# Side-chain swaps in a nanobody against a PepSY-like protein

The target is a putative beta-lactamase-inhibitor-like PepSY-like domain-containing protein from Chitinophagaceae.

Target sequence: MKYVFSFVLSFIVVSFSAKAQQLFSVPDIVKQTFDKQYPDAQDLKWTNGLDNHAVRFTLGERKLKANYAPKGDWISTEEQVKMETLPEVVQEGFKNSKYKDWAVKDVVAVTKPRENANEYFIIVQKSAINKKKLVFDVKGRLYEELISL

Starting nanobody, numbered sequentially along the chain: QVQLQESGGGTVQPGGSLKLSCSAAPERGIRIYNMGWFRQAPGQEREFVAGILLGLGITYYADSVKGRFTISRDNAMNAVYLQMNSVKAEDTAVYYCAAITEFVSVKKRENVDYWGQGTQVTVSS

The predicted pose of the binder on its target:
């Protein structure tokens, strides 16, 4: 009688169960881009979206947030700053706005790949329910007013 | 495509001060993200000294110069300055201005896209 040798290879996929949570992970290219840009960053907190990945972090006392596309392209970096550090034209733009007497609650500088697309946010409040995010361009023009929470 | 002009090198006594300057002239459409200073002593590799991220003004220093050197920028110009205080014999080197046109760390020599010609700093007693 002829012998039939059945070679049964059991393939153990060691990592097949570890992939269940990849939908919420930060892409490696995004982490690599961030690490190249901010090697001394501490206190990292990632936020994952469908169209972007953001990381809040610190550099010493400075509080920052970097935003990236899924393919790793840097979109912007935001920093909490003081009013007096803004470009003079932006400070004048605020002083000439209808919000000049509102309480300033926060000031954010936004840097972008194209320098002329940089933005400055001034968060202002008149009352507990009346809070606005004012968006200024590099020429000090107030071009957007958003309801802020 | 970026021209760098250095100045301010020379001879200084130990414990003295010297200020280096570098201005950049990028061609239209080229953004400089980082500028900084490297140095090279005879027989040594070019090493990082100090750097600044131009947009946010974030500064970096080699451990050997922290507290003695200060990097700064001129917001109206693509220019950076290295204030060298309390200089030591070990600070003797050719100092090179560096510019980076990608948003990556200035600390690494391989990330530098453009170099100046170098300026000699000599600390002698």
């Amino acid at each position: 009688m002829k012998y039939v040798f059945s070679f049964v290879l059991s393939f153990i996929v060691v990592s097949f169960s570890a992939k269940a949570q990849q939908l919420f992970s930060v892409p490696d290219i995004v982490k690599q881009t961030f690490d190249k840009q901010y090697p001394d960053a501490q206190d990292l907190k990632w936020t994952n979206g469908l169209d972007n990945h953001a990381v809040r972090f610190t550099l010493g006392e400075r509080k920052l947030k970097a935003n990236y596309a899924p393919k790793g392209d840097w979109i912007s970096t935001e920093e909490q700053v003081k009013m007096e550090t803004l470009p003079e034209v932006v400070q004048e733009g605020f002083k000439n706005s209808k919000y000049k007497d509102w309480a300033v609650k926060d000031v954010v500088a936004v840097t972008k790949p194209r320098e002329n697309a940089n933005e400055y946010f001034i968060i202002v409040q008149k009352s507990a329910i009346n809070k606005k995010k004012l968006v200024f361009d590099v020429k000090g023009r107030l071009y957007e007013e958003l309801i802020s929470l | 495509q970026v021209q760098l002009q250095e100045s301010g090198g020379g001879t200084v006594q130990p414990g003295g001060s010297l200020k280096l300057s570098c201005s950049a002239a990028p061609e239209r459409g080229i953004r400089i993200y980082n500028m900084g200073w490297f140095r090279q002593a005879p027989g040594q590799e070019r090493e990082f000294v100090a750097g600044i991220l131009l947009g946010l003004g974030i500064t970096y220093y080699a451990d050997s110069v922290k507290g003695r050197f200060t990097i700064s920028r001129d917001n109206a110009m693509n220019a950076v300055y290295l204030q060298m205080n309390s200089v030591k014999a070990e600070d003797t080197a050719v100092y090179y201005c560096a510019a980076i046109t990608e948003f990556v760390s200035v600390k690494k020599r391989e990330n530098v896209d453009y170099w100046g010609q170098g300026t000699q700093v000599t600390v002698s007693s």

All structures and binding outcomes here are computer predictions, not measurements.

## 1. Val106Leu

Val106Leu, in the nanobody's CDR3 loop, is predicted to give a poorer binder than the starting design, which remains the template (the best design so far). The valine has no stable contact with the target, yet with leucine the complex cannot be modelled reliably. The contacts do not explain the loss.

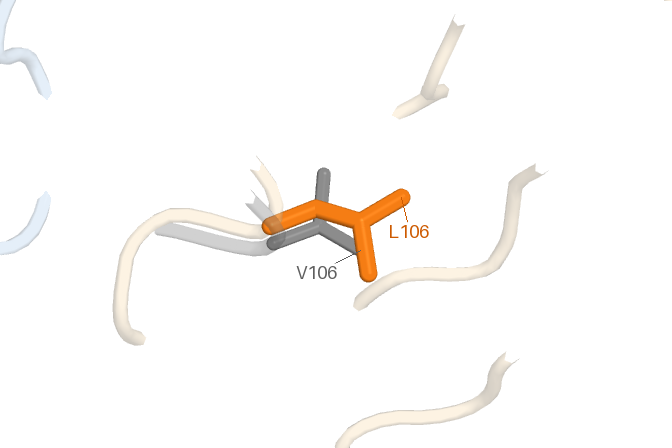
Val106Leu, with the old side chain in gray and the new in orange; target residues, blue in close-ups, are too distant to appear. Dashes in these pictures mark polar contacts in a single prediction; the text counts only contacts that most of the models share.

## 2. Arg31Asp

Modelling suggests that the binder loses affinity with Arg31Asp, in CDR1. The arginine hydrogen-bonds to the backbone of target Lys112 and Pro113, whereas the aspartate variant has no dependable placement. Aspartate is short, negative and unable to donate hydrogen bonds to backbone carbonyls, which may account for the loss.

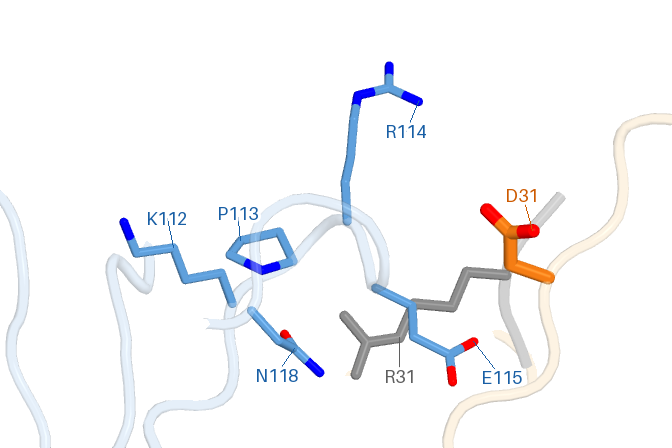
Arg31Asp beside target Lys112, Pro113, Arg114 and Glu115.

## 3. Gly55Ala

Gly55Ala, in CDR2, is likely an improvement, and it enters the template. Both residues only graze target Thr111, but the binder's neighbouring Leu56 gains a contact with target Tyr38. Alanine allows fewer backbone conformations than glycine, so it may steady the loop in a useful shape.

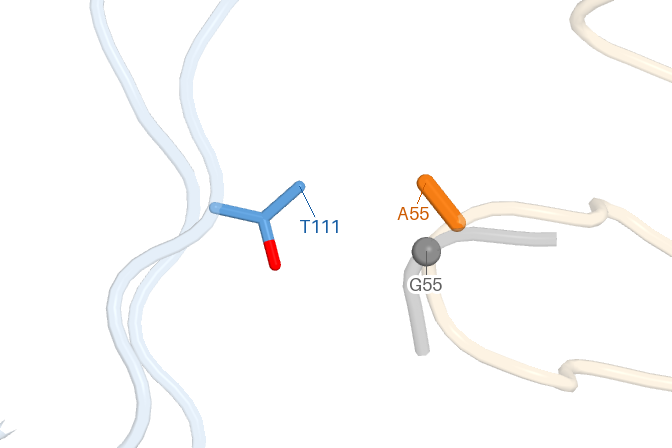
Gly55Ala beside target Thr111.

## 4. Phe103Leu

Phe103Leu, in CDR3, is expected to make a far poorer binder than the template. The phenyl ring rests against target Gln37, Tyr38 and Trp74; with leucine, the binding geometry becomes uncertain. Leucine is also hydrophobic, so the ring's size and flat face probably matter beside these two aromatic residues.

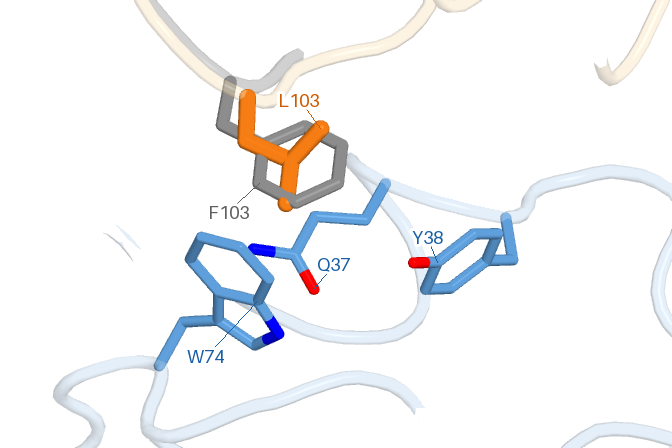
Phe103Leu with target Gln37, Tyr38 and Trp74.

## 5. Ile58Asn

Predicted affinity falls sharply with Ile58Asn, in CDR2. Isoleucine lies against target Tyr38 and Leu59, while the asparagine variant yields no trustworthy complex. A polar amide is presumably ill suited to this greasy patch, where it would shed water with little in return.

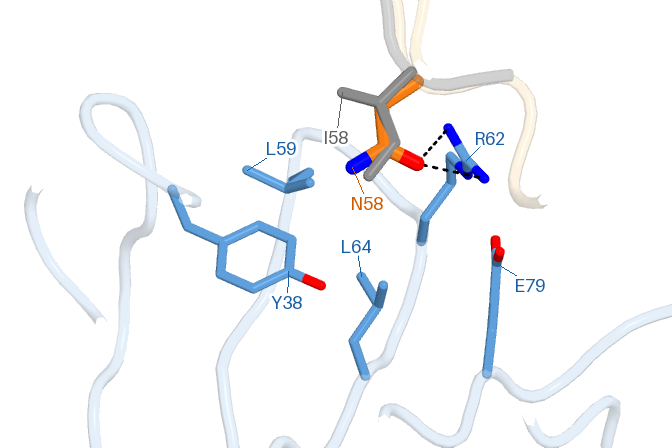
Ile58Asn with target Tyr38, Leu59, Arg62 and Leu64.

## 6. Phe103Ser

Phe103Ser is likely a major setback. The template's ring meets target Gln37, Tyr38 and Trp74, but the serine variant cannot be positioned with confidence. Small and polar, serine probably leaves most of that surface uncovered.

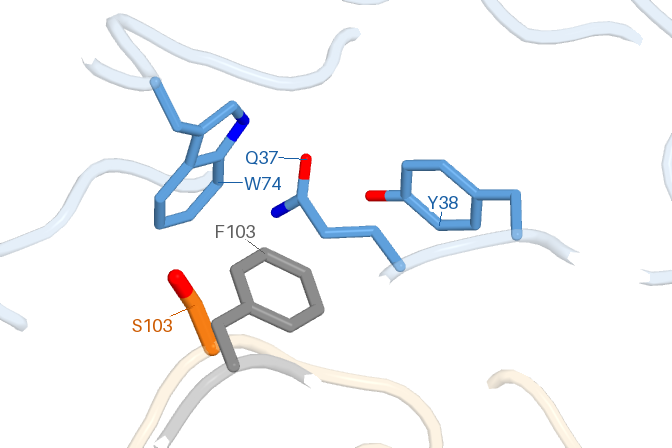
Phe103Ser with target Gln37, Tyr38 and Trp74.

## 7. Ser105Trp

With Ser105Trp in CDR3, the nanobody is predicted to be a poorer binder than the template. Serine touches target Pro39, and its backbone hydrogen-bonds to that of target Lys36. No reliable arrangement emerges with tryptophan, whose bulk may not fit where the two chains run so close.

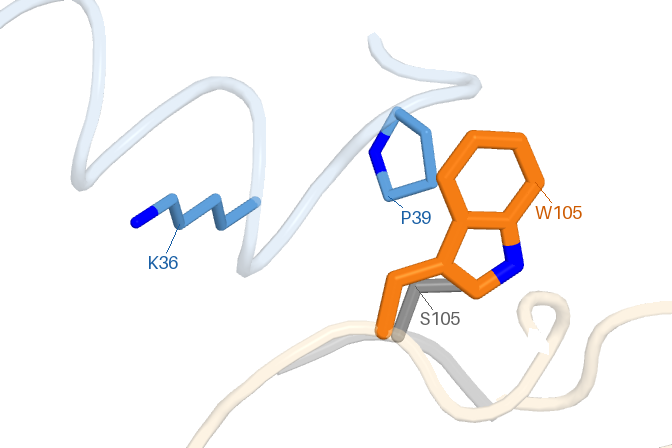
Ser105Trp beside target Lys36 and Pro39.

## 8. Phe103Arg

Modelling suggests a large loss of affinity upon Phe103Arg. The ring's contacts with target Gln37, Tyr38 and Trp74 give way to an ill-defined complex. Arginine can stack against aromatic rings, but here a flexible, charged side chain seems a poor substitute for a rigid, nonpolar one.

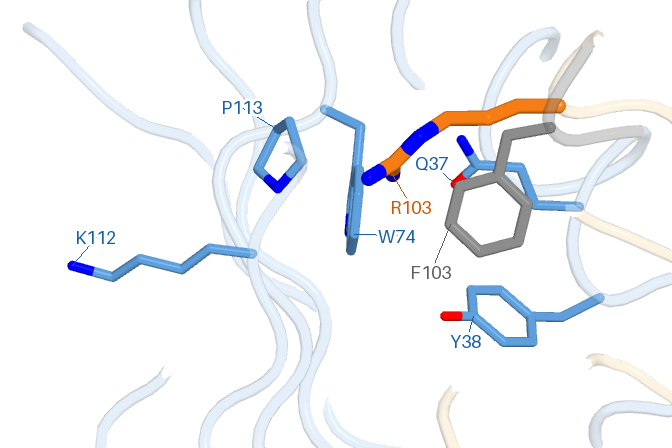
Phe103Arg laid onto the template's pose, with target Gln37, Tyr38, Trp74, Lys112 and Pro113.

## 9. Lys107Phe

Lys107Phe, in CDR3, is likely a setback. Lysine forms a salt bridge with target Asp40, whereas phenylalanine finds no lasting partner. Binder Ser105 gains a hydrogen bond to the backbone of target Gln37, but this apparently does not repay the lost charge pair.

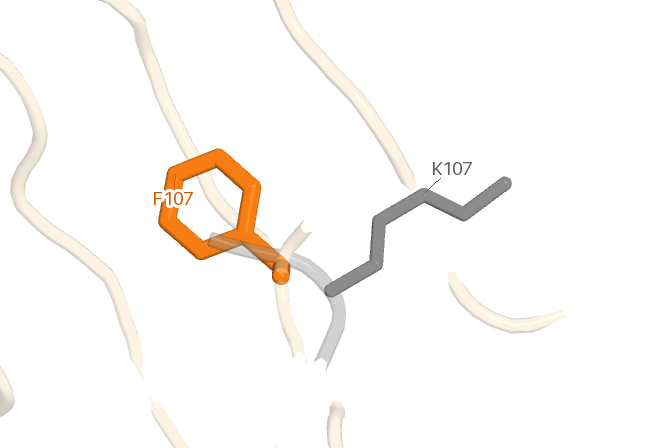
Lys107Phe, with the template laid onto the new pose and no target residue near enough to draw.

## 10. Val106Leu

Val106Leu, now made alongside Ala55, is again expected to give a poorer binder than the template. Neither valine nor leucine consistently touches the target. The cause may lie within CDR3, where valine's branching next to the backbone could help set the loop's shape.

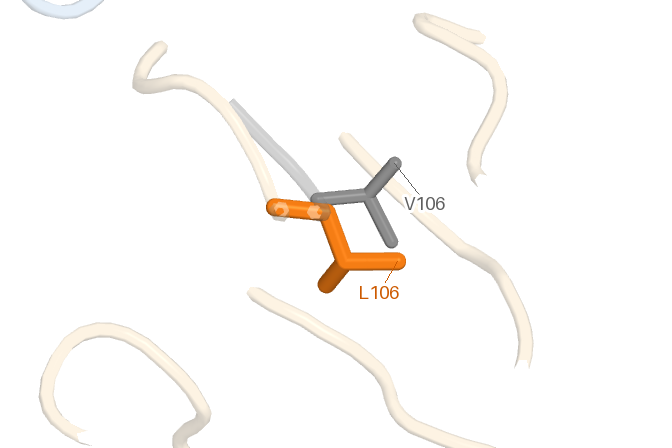
Val106Leu, with no target residue within drawing distance.

## 11. Ile100Thr

Modelling suggests that the binder gains affinity with Ile100Thr, in CDR3, so the swap joins Ala55 in the template. Neither residue holds a contact with the target. Elsewhere, binder Lys107 comes to rest against target Pro39, while binder Arg31 loses its hydrogen bond to the backbone of target Lys112. These shifts do not clearly explain the gain; the smaller, more polar threonine may let the loop settle differently.

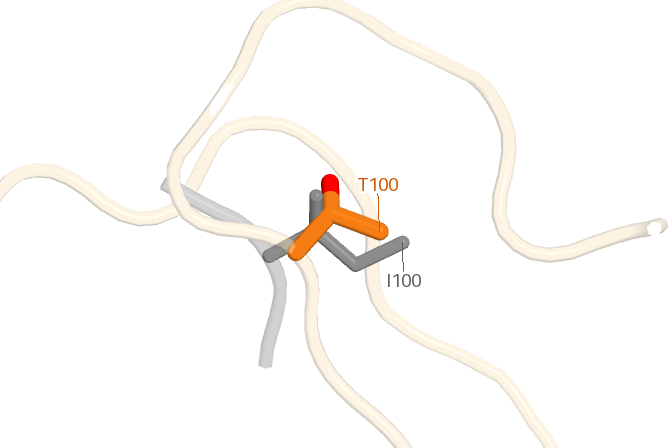
Ile100Thr, with no target residue close enough to show.

## 12. Phe103Gln

Phe103Gln is likely a severe setback. In this template the ring contacts target Gln37 and Trp74, and glutamine leaves the binder's placement in doubt. Glutamine has more reach than serine, but it too lacks the broad nonpolar face that this site appears to prefer.

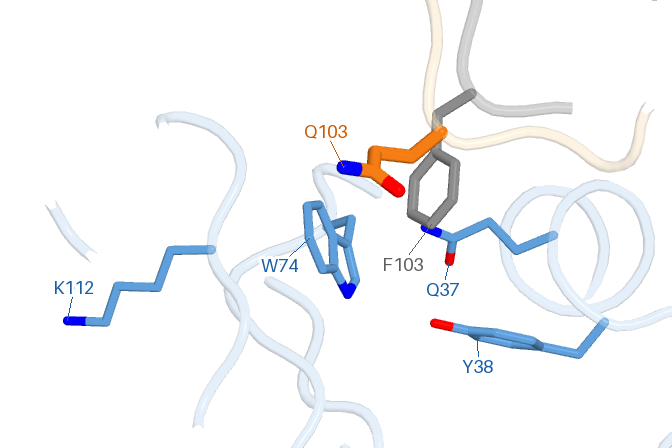
Phe103Gln with target Gln37, Tyr38, Trp74 and Lys112.

## 13. Leu56Trp

Leu56Trp, in CDR2, is predicted to produce a much poorer binder than the template. Leucine leans on target Thr111, and its backbone hydrogen-bonds to target Arg62. The tryptophan variant has no convincing binding mode, perhaps because the large indole crowds the site and pushes that backbone out of reach.

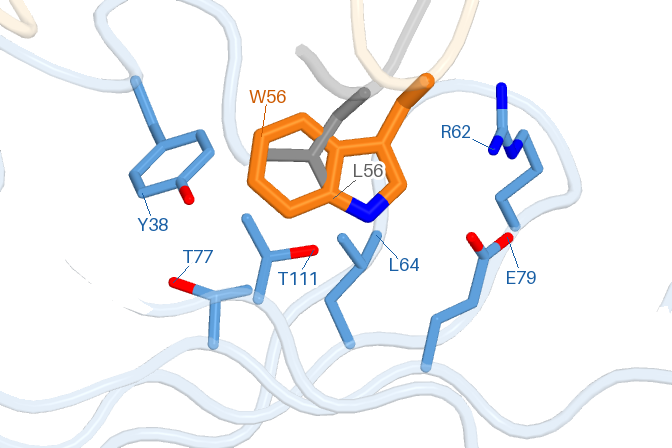
Leu56Trp among target residues including Tyr38, Arg62, Thr77 and Thr111.

## 14. Ala55Ser

Modelled affinity drops steeply with Ala55Ser. Serine, like alanine, only brushes target Thr111, and binder Tyr33 even gains a hydrogen bond to the backbone of target Pro113. The contacts leave so large a loss unexplained, though the added hydroxyl could be costly if it is shielded from water without a partner.

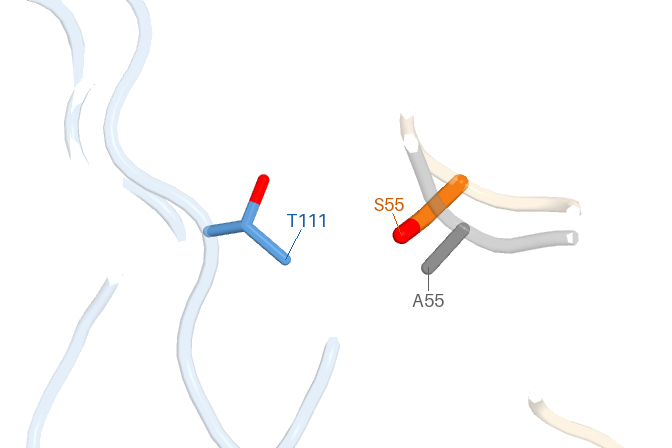
Ala55Ser beside target Thr111.

## 15. Arg31Asn

Arg31Asn is likely a step backward. Here arginine hydrogen-bonds to the backbone of target Pro113 and lies against target Glu115, forming a salt bridge with it. Asparagine keeps none of these contacts. Together with the aspartate trial, this suggests that the position benefits from arginine's length, its positive charge or both.

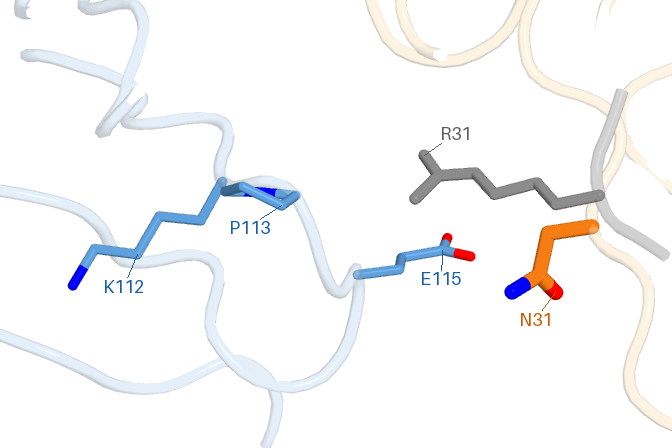
Arg31Asn with target Lys112, Pro113 and Glu115.

## 16. Leu53Phe

Leu53Phe, in CDR2, leaves predicted binding on par with the template and is not carried forward. Leucine only skims target Tyr38, while phenylalanine sits firmly against it. Binder Tyr33 also gains a hydrogen bond to the backbone of target Pro113, and binder Ile58 and Lys108 reach target Leu64 and Pro39, respectively. Extra contacts, then, need not mean stronger predicted binding.

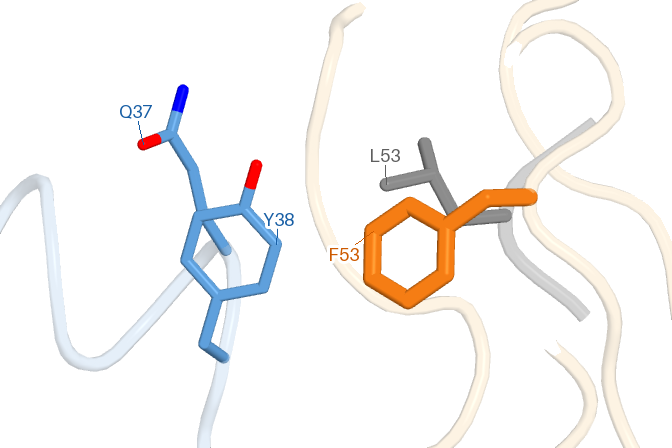
Leu53Phe beside target Gln37 and Tyr38.

## 17. Ser105Thr

Modelling suggests that affinity rises with Ser105Thr, and the template takes up the swap. Threonine keeps serine's contact with target Pro39, though not the backbone hydrogen bond to target Lys36. Binder Arg31 regains its bond to the backbone of target Lys112, and binder Lys107 loses touch with target Pro39. Threonine's extra methyl group may improve the fit or stiffen the loop without the bulk of tryptophan.

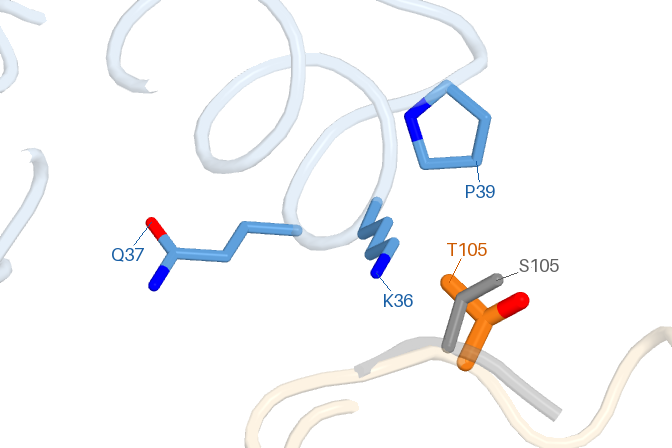
Ser105Thr with target Lys36, Gln37 and Pro39.

## 18. Phe103Tyr

Phe103Tyr is likely a large setback. Tyrosine still lies against target Gln37 and Trp74, but it hydrogen-bonds to target Tyr38 where phenylalanine packs against it. Binder Leu56 also loses its contact with that tyrosine.

New contacts from binder Arg31 to target Glu115, and from binder Tyr33 to the backbone of target Pro113, apparently do not compensate. The added hydroxyl may disturb the nonpolar packing that CDR2 and CDR3 share around target Tyr38.

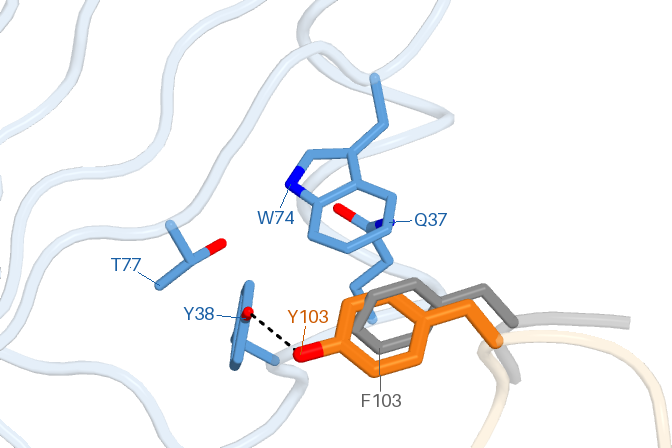
Phe103Tyr with target Gln37, Tyr38, Trp74 and Thr77.

## The resulting design

The best design carries Gly55Ala, Ile100Thr and Ser105Thr. It is predicted to bind far better than the starting nanobody, and its interface is modelled with confidence.

Final sequence: QVQLQESGGGTVQPGGSLKLSCSAAPERGIRIYNMGWFRQAPGQEREFVAGILLALGITYYADSVKGRFTISRDNAMNAVYLQMNSVKAEDTAVYYCAATTEFVTVKKRENVDYWGQGTQVTVSS

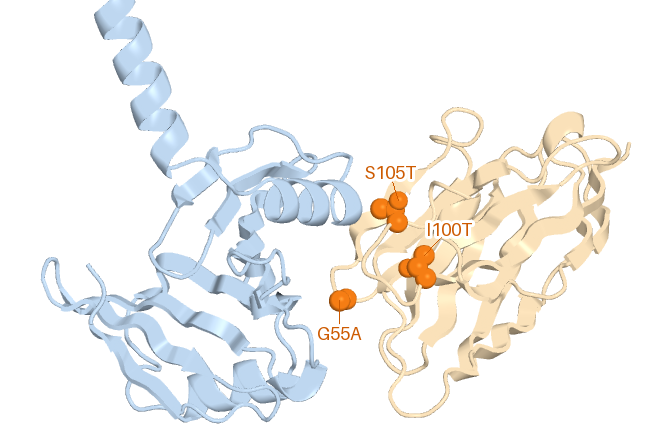
The whole final complex, with the target in pale blue, the binder in pale orange and the side chains from Gly55Ala, Ile100Thr and Ser105Thr as orange spheres.

## What this target wants from a binder

The predictions favor a nonpolar core around target Tyr38. Binder Phe103 meets target Gln37, Tyr38 and Trp74, and leucine, serine, arginine, glutamine and even tyrosine all fare far worse in its place. From CDR2, Leu56 covers target Tyr38 and Thr77, and Ile58 covers target Tyr38 and Leu59. Medium-sized aliphatic side chains seem to suit both positions, while the backbones of binder Leu56 and Gly57 hydrogen-bond to target Arg62.

Around this core, the predictions favor long, positive side chains: binder Arg31 for the backbone of target Lys112 and Pro113, and binder Lys107 for target Asp40. Compact residues complete the CDR3 contact, with Thr105 against target Pro39 and the untested Val104 against target Lys36. Binder Ala55, Thr100 and Val106 are preferred despite little or no direct contact, possibly because they shape the loops.

On these predictions, avoid replacing binder Phe103, removing the positive side chains at 31 or 107, putting tryptophan at 56 or 105, adding polarity at 55 or 58, and lengthening Val106 to leucine. The computed gains come from small swaps that leave the core side chains intact.